The target is a dehydrogenase, or possibly one domain of it. Its binding site pairs a proline-rich loop with helices that present a hydrophobic patch bordered by charged side chains, mostly positive.

Target sequence: MHSPHAKRPGSKPPSPRGIRRACSKELYRTTKRLKLYLPPETLKQGEELYYRKVIGNLIWIHENYSNKKLLCDWWEKDVCSELAELWQVPERQLASAFRDAFGG

Starting minibinder, 81 residues: SSERLKRLIGIVAERIMRLEAELDRLKERRERGEASEELEEMIRMIESILDALDEIFIALVRALKAAKAAEEAAGAGGHSQ

This is the structural model for those sequences.
């Protein structure tokens, strides 16, 4: 039977490399909004932290990825404080920058 | 169990990240002119391992989706156990 609704059940999950690239792009856009200058190693540590958070919540994120407000709420709740501490950035400014960058 | 699958996915993802970092370092050496047959063989080996781990990752995520669906259906069915 052909897919009558053009929607494939069990669509291919994102690759680990694709996930890593998305995390890096998202944090790059966020740091640009803050005009934040980080040593390359510090920036990479933040990307790895974020990647681990995404992997730990992968199914939920992919089920909700089109809901930008909900994703930004999750990011602010579950990512922001650890990343802000690592990068020595005020938590509120970091959360706001991420939300502004992604429209949530 | 879905919790064990989540743990395995995290382990595989971490290993992929570490190998990608190592591959990047090897490719930087090649760009600096340290090309050798040994270096190229190491790069090919790591790329092969990454291909296998990508397949394992995808299989694990599909298994997790299936496990969550089965758990949801079992709870929704009103069964005795």
């Amino acid at each position: 039977m052909h897919s009558p609704h053009a929607k494939r059940p069990g669509s291919k999950p994102p690759s680990p490399r694709g996930i890593r690239r998305a995390c890096s792009k998202e944090l790059y856009r966020t740091t640009k909004r803050l005009k934040l200058y980080l040593p390359p190693e510090t920036l990479k540590q933040g990307e790895e932290l974020y990647y681990r958070k995404v992997i730990g919540n992968l199914i939920w994120i992919h089920e909700n990825y089109s809901n930008k407000k909900l994703l930004c709420d999750w990011w602010e709740k579950d990512v922001c404080s650890e990343l802000a501490e690592l990068w020595q950035v005020p938590e509120r400014q970091l959360a706001s920058a991420f939300r502004d960058a992604f429209g949530g | 169990s879905s919790e064990r699958l989540k743990r395995l996915i995290g382990i595989v993802a971490e290993r992929i990240m570490r190998l990608e970092a190592e591959l990047d370092r090897l490719k930087e050496r090649r760009e600096r002119g340290e090309a050798s047959e040994e270096l190229e063989e190491m790069i090919r080996m790591i790329e092969s391992i990454l291909d296998a781990l990508d397949e394992i990752f995808i299989a694990l995520v599909r298994a997790l989706k299936a496990a969550k669906a089965a758990e949801e259906a079992a709870g929704a069915g009103g069964h005795s156990q």

All structures and binding effects here are computed, and would need experiments to confirm them.

On the binder's first helix, A13 and M17 lie against target Y51, while E14, R18 and E20 form salt bridges with target R52, E48 and R20, respectively. On its second helix, F57 nestles among target P16, I19, I55 and L58. Mutations are always made in the binder, on the best design so far.

In what direction, if any, would I9->V + D54->S + R62->N + K65->V move binding?

Result: Downward, by prediction. The shorter N62 and V65 only graze target P13 and I59, where their predecessors rest firmly, and binder R18 loses its salt bridge. Thinner packing may contribute.

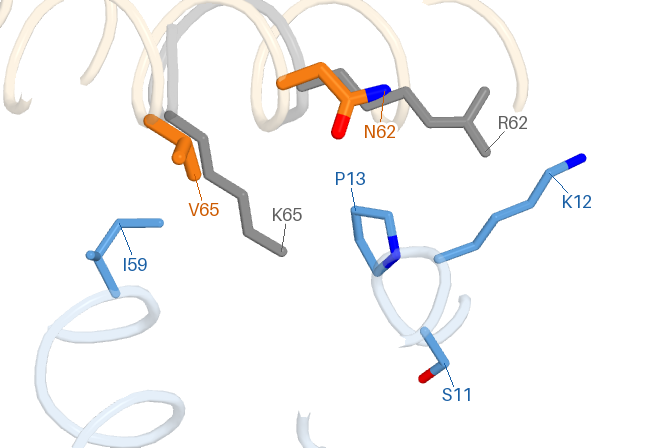
K65->V and R62->N near target P13 and I59, with old side chains gray, new ones orange and target residues blue. Each close-up shows one of several predicted models, with close polar atoms joined by dashes; some don't hold up in repeat predictions, and the text doesn't count them.

Would you expect I9->V + M17->S + F57->W + I58->Q to loosen the binder's hold?

Result: Yes, the predicted hold loosens. Binder S17 and W57 gain hydrogen bonds to target R20 and the P14 backbone, but methionine's packing against target R20, E48 and Y51 disappears. That loss may outweigh the gains.

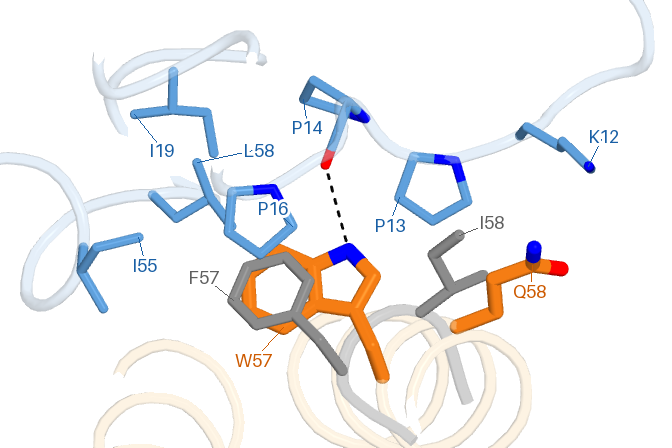
F57->W and I58->Q beside target K12, P13, P14 and P16.

What impact does A13->L + F57->Y have on binding strength?

Result: Computed strength falls sharply. The binder shifts, with L13 leaving target Y51, and Y57 trading target I19 and I55 for a hydrogen bond to H62. The added bulk may not fit the original arrangement.

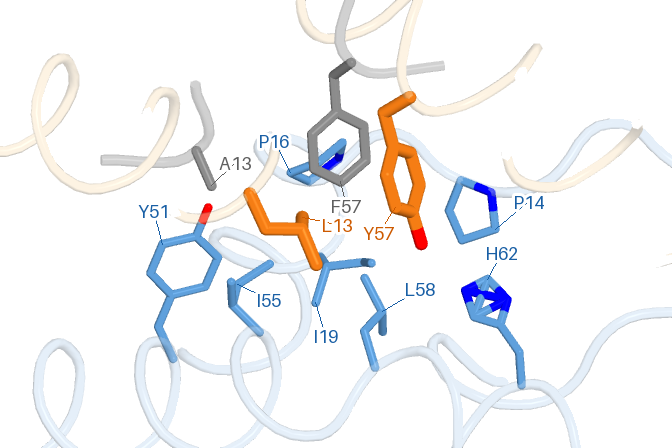
F57->Y and A13->L among target Y51, I55, L58 and H62.

How does A13->R + R62->M + K65->Q + K68->R compare with the best design so far?

Result: It probably does far worse. The binder cannot be placed reliably, so its new contacts are unknown. Arginine may be too large and polar for alanine's place against target Y51 and I55.

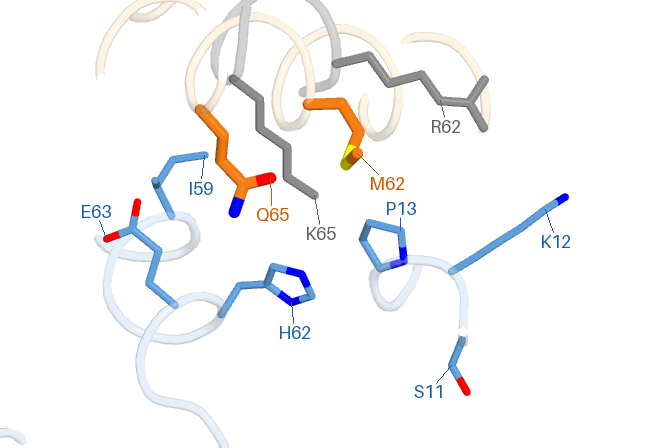
K65->Q and R62->M near target P13, I59 and H62.

Which way, if any, would G10->A + A13->I + M17->E + I58->V move binding?

Result: Steeply downward in the prediction, with no dependable bound structure. One possible cause is that E17 brings a negative charge to where methionine touches the target's negative E48.

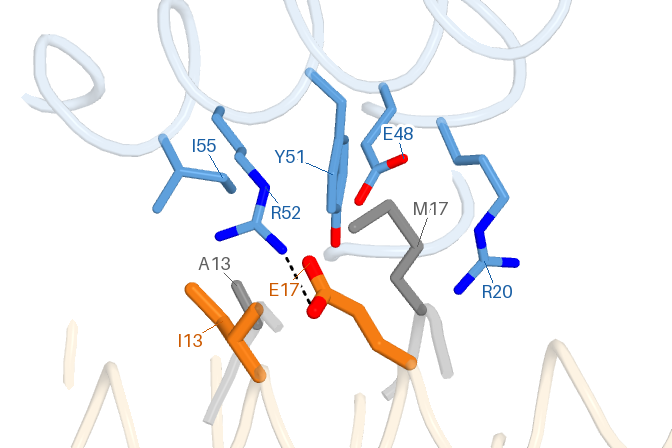
M17->E and A13->I near target E48, Y51 and I55.

Would M17->I + R18->E + E20->D + F57->L loosen the hold?

Result: Yes, the modelled hold loosens greatly, and the binder's placement is uncertain. The mutations alter two central packing residues and the partners of target E48 and R20, so blame cannot be assigned.

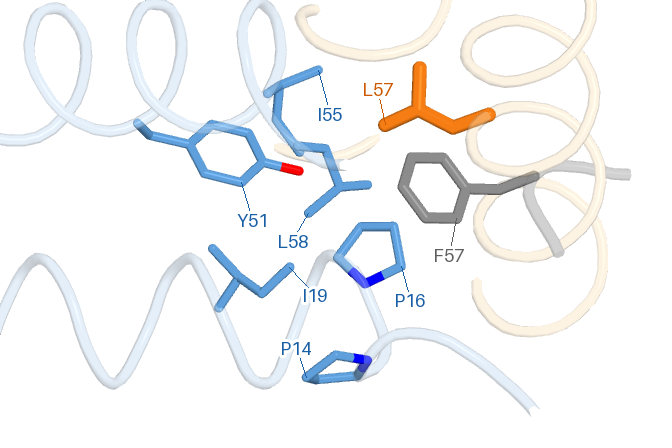
F57->L near target P16, I19, I55 and L58.

How does A13->L + M17->L + V61->T + K68->Y affect binding strength?

Result: Predicted strength drops heavily, leaving no trustworthy contacts to inspect. This design shares L13 with the earlier one that shifted, which suggests crowding near target Y51 and I55.

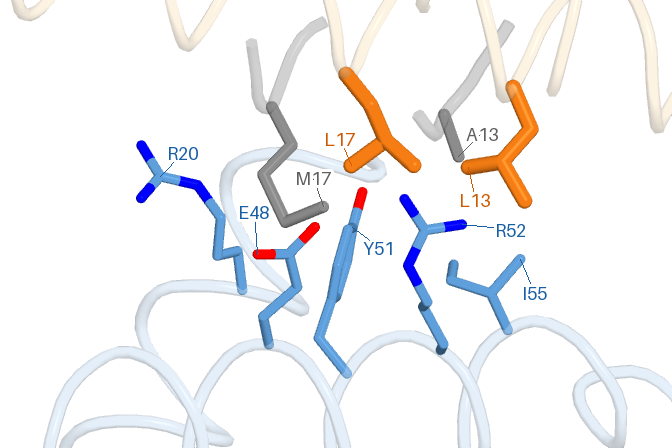
M17->L and A13->L near target R20, Y51 and I55.

How does A13->N + R62->Q fare against the best design so far?

Result: It probably underperforms. Binder N13 gains a hydrogen bond to target Y51 but leaves I55, while binder Q62 still meets target P13. Binder M17 and R18 lose their links to target R20 and E48, respectively, perhaps costing more than the new bond repays.

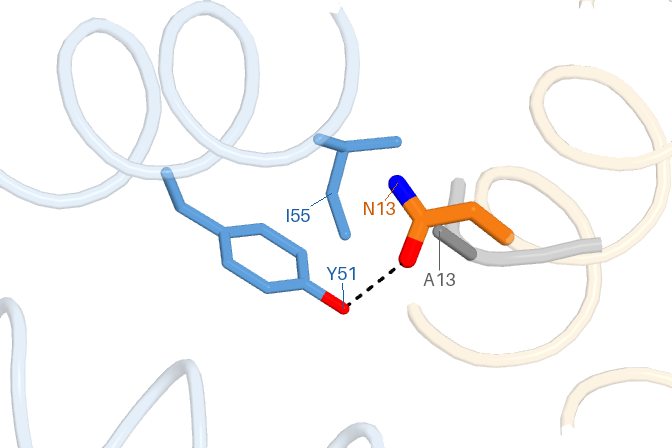
A13->N beside target Y51 and I55.

In what direction, if any, would E14->K + I16->L + I58->V + K65->E take binding?

Result: Far downward, as computed. No clear bound arrangement emerges, but replacing the salt-bridge partner of target R52 with lysine plausibly turns attraction into repulsion.

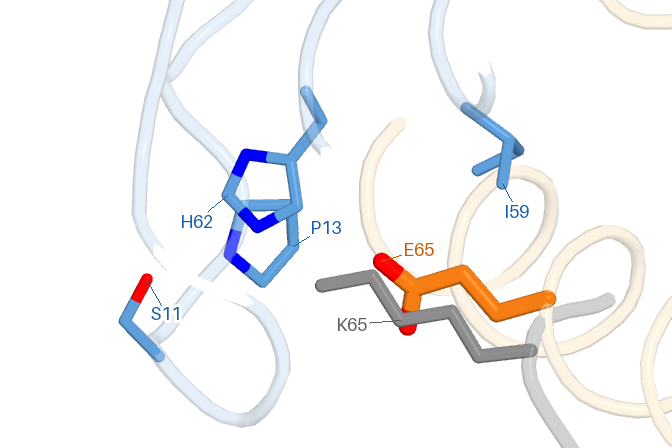
K65->E near target P13, I59 and H62.

Would you expect F57->W alone to loosen the hold?

Result: No, the predicted hold tightens, and W57 is carried forward. Tryptophan keeps phenylalanine's contacts with target P16, I19, I55 and L58, and its ring NH can donate the new hydrogen bond to the target's P14 backbone. The backbone of binder A13 also bonds to target Y51. The earlier design containing W57 therefore probably suffers from its accompanying mutations.

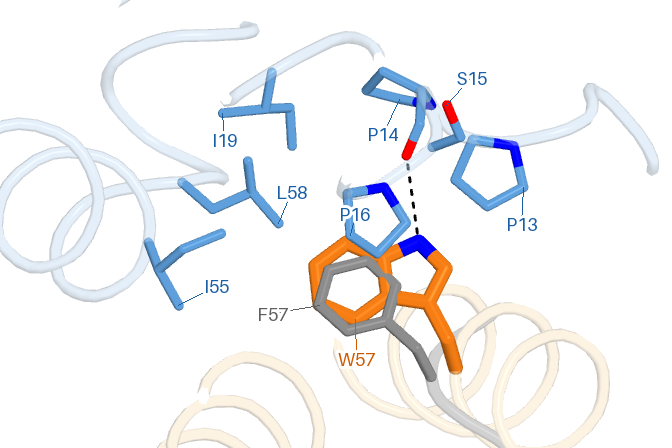
F57->W among target P14, P16, I19, I55 and L58.

What does G10->W + E20->M do to binding strength?

Result: Modelled strength decreases greatly. Binder W10 leans on target R52, whereas glycine only brushes I55. Binder M20 lies along target R17 and R20 without glutamate's salt bridge. New salt bridges form elsewhere, and this pair alone cannot show which mutation hurts.

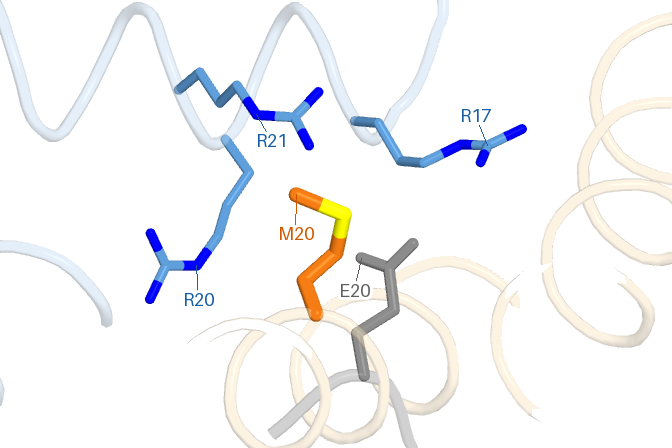
E20->M beside target R17, R20 and R21.

How does G10->W by itself compare with the best design so far?

Result: It probably falls far short. Binder W10 again reaches target R52, but binder A13 loses target Y51 and binder M17 loses target E48. The large ring seems to pry the first helix away, which could also explain the previous result.

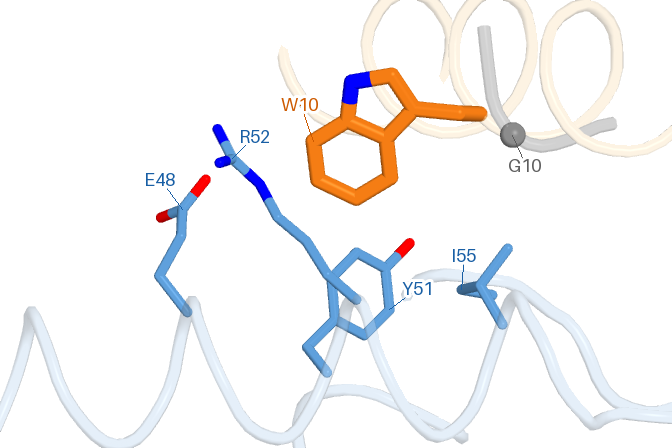
G10->W near target E48, Y51, R52 and I55.

Which way, if any, would I16->V + A21->N shift binding?

Result: Upward, by prediction, and both mutations are kept. Binder V16 still touches target P16. Where alanine has no lasting contact, N21 hydrogen-bonds to target R20, K44 and E48; an amide both donates and accepts, which may suit these mixed charges. Binder D51 and D54 also gain salt bridges to target R17. Neither mutation can be credited alone.

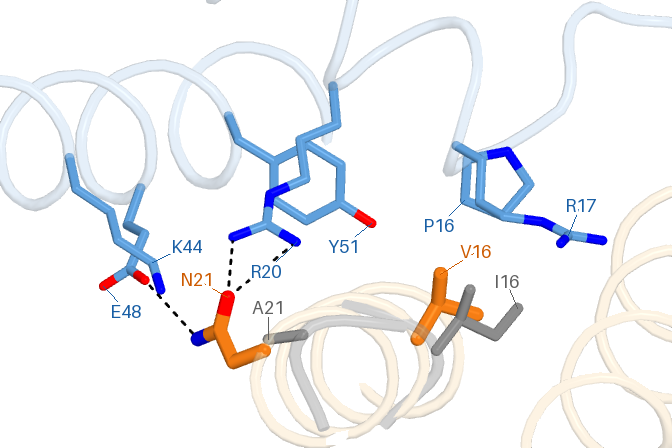
A21->N and I16->V near target P16, R20, K44 and E48.

Would W57->I + K65->Y weaken the binder's grip?

Result: Yes, the computed grip is much weaker. Binder I57 retains only target P16, giving up I19, I55, L58 and the bond to P14. Binder Y65 preserves lysine's contacts with target I59 and H62, so the missing tryptophan is the likelier cause.

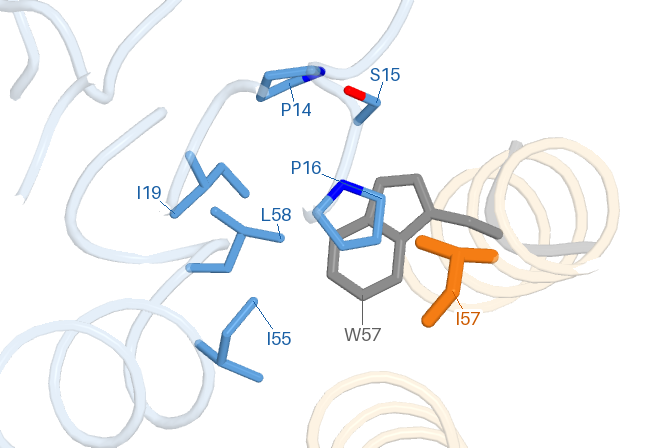
W57->I among target P14, P16, I19, I55 and L58.

What is the impact of M17->L + E20->M + D24->Q + I58->E on binding strength?

Result: Predicted strength increases, and all four are carried forward. Binder E58 keeps isoleucine's contacts with target K12 and P13 and adds a salt bridge to K12. Binder L17 preserves packing against target R20, E48 and Y51, while binder M20 stays against target R17 and R20, and binder Q24 has no regular partner. The new charge pair may help offset the salt bridge and hydrogen bonds lost at target R20.

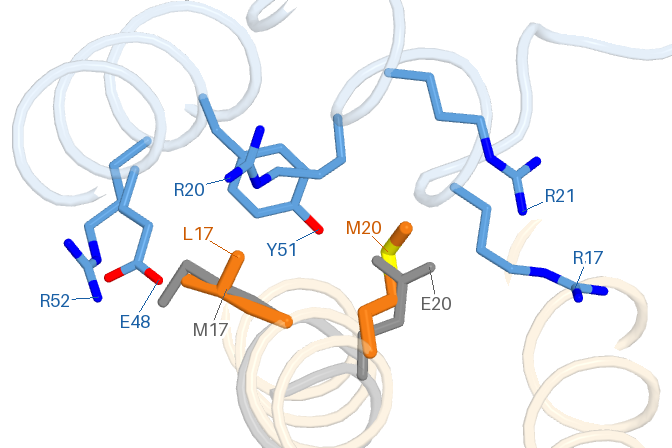
M17->L and E20->M beside target R17, R20, E48 and Y51.

How does V16->E + D54->S measure up to the best design so far?

Result: It probably performs much worse, and its position on the target is unresolved. Glutamate puts a charge where valine meets the target's nonpolar P16, and serine cannot keep the salt bridge to target R17. Either could be costly.

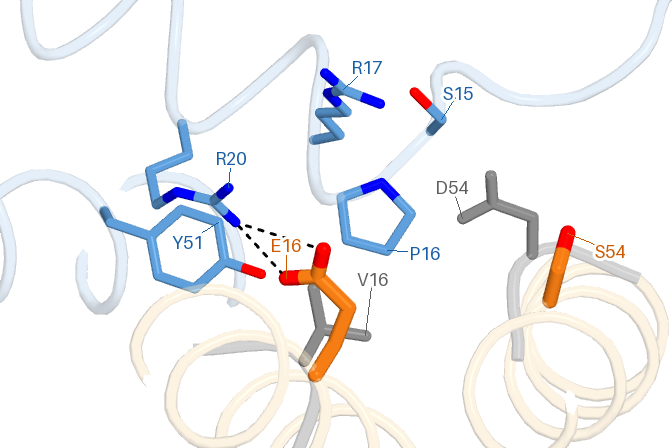
V16->E and D54->S near target P16 and R17.

In what direction, if any, would E14->Q + D51->P move binding?

Result: Sharply downward in the prediction. Binder Q14 loses the salt bridge to target R52, and binder P51 loses the one to target R17. Proline may also distort the second helix.

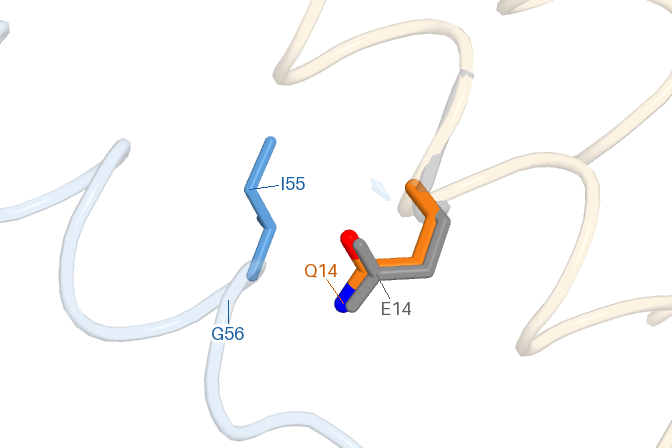
E14->Q near target I55 and G56, with the old binder laid onto the new pose.

Would you expect Q24->D to loosen the hold?

Result: No, the predicted hold is about the same, and Q24 stays. Neither side chain touches the target consistently, suggesting that the earlier D24->Q contributes little.

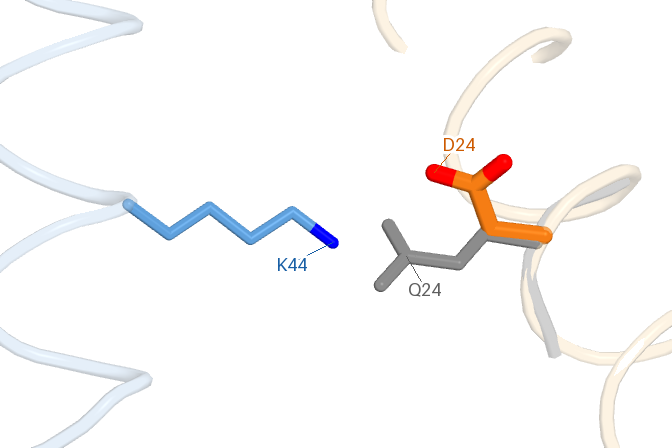
Q24->D near target K44.

The best design overall carries I16->V + M17->L + E20->M + A21->N + D24->Q + F57->W + I58->E. It is predicted to bind far better than the start, with a confidently modelled interface.

Final sequence: SSERLKRLIGIVAERVLRLMNELQRLKERRERGEASEELEEMIRMIESILDALDEIWEALVRALKAAKAAEEAAGAGGHSQ

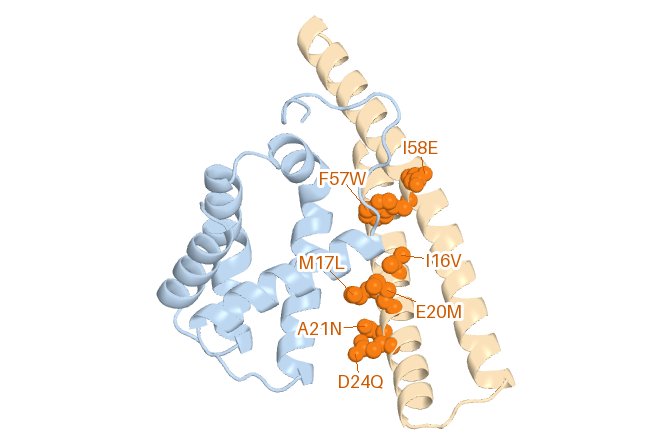
The final complex, with the target pale blue, the binder pale orange and side chains that differ from the start as orange spheres.

The predictions favor tryptophan at binder position 57, where it covers target P16, I55 and L58 and bonds to the P14 backbone. This is the only gain traced to a single mutation. Around it, they favor nonpolar binder residues: valine at 16 against target P16, leucine or methionine at 17 against target Y51, and valine at 61 against target P13. Methionine at 20 is accommodated along target R17 and R20.

At the rim, the favored design offers complementary polar groups: binder E14 for target R52, D51 and D54 for target R17, E58 for target K12, and N21 for target K44 and E48. Binder position 24 accepts glutamine or aspartate.

The predictions also favor keeping binder G10 and A13 small, although position 13 changes only alongside other mutations. They argue against tryptophan at 10 and, less directly, against leucine, isoleucine or tyrosine at 57, negative charge at 16 or 17, and giving up the salt bridges to target R17 and R52.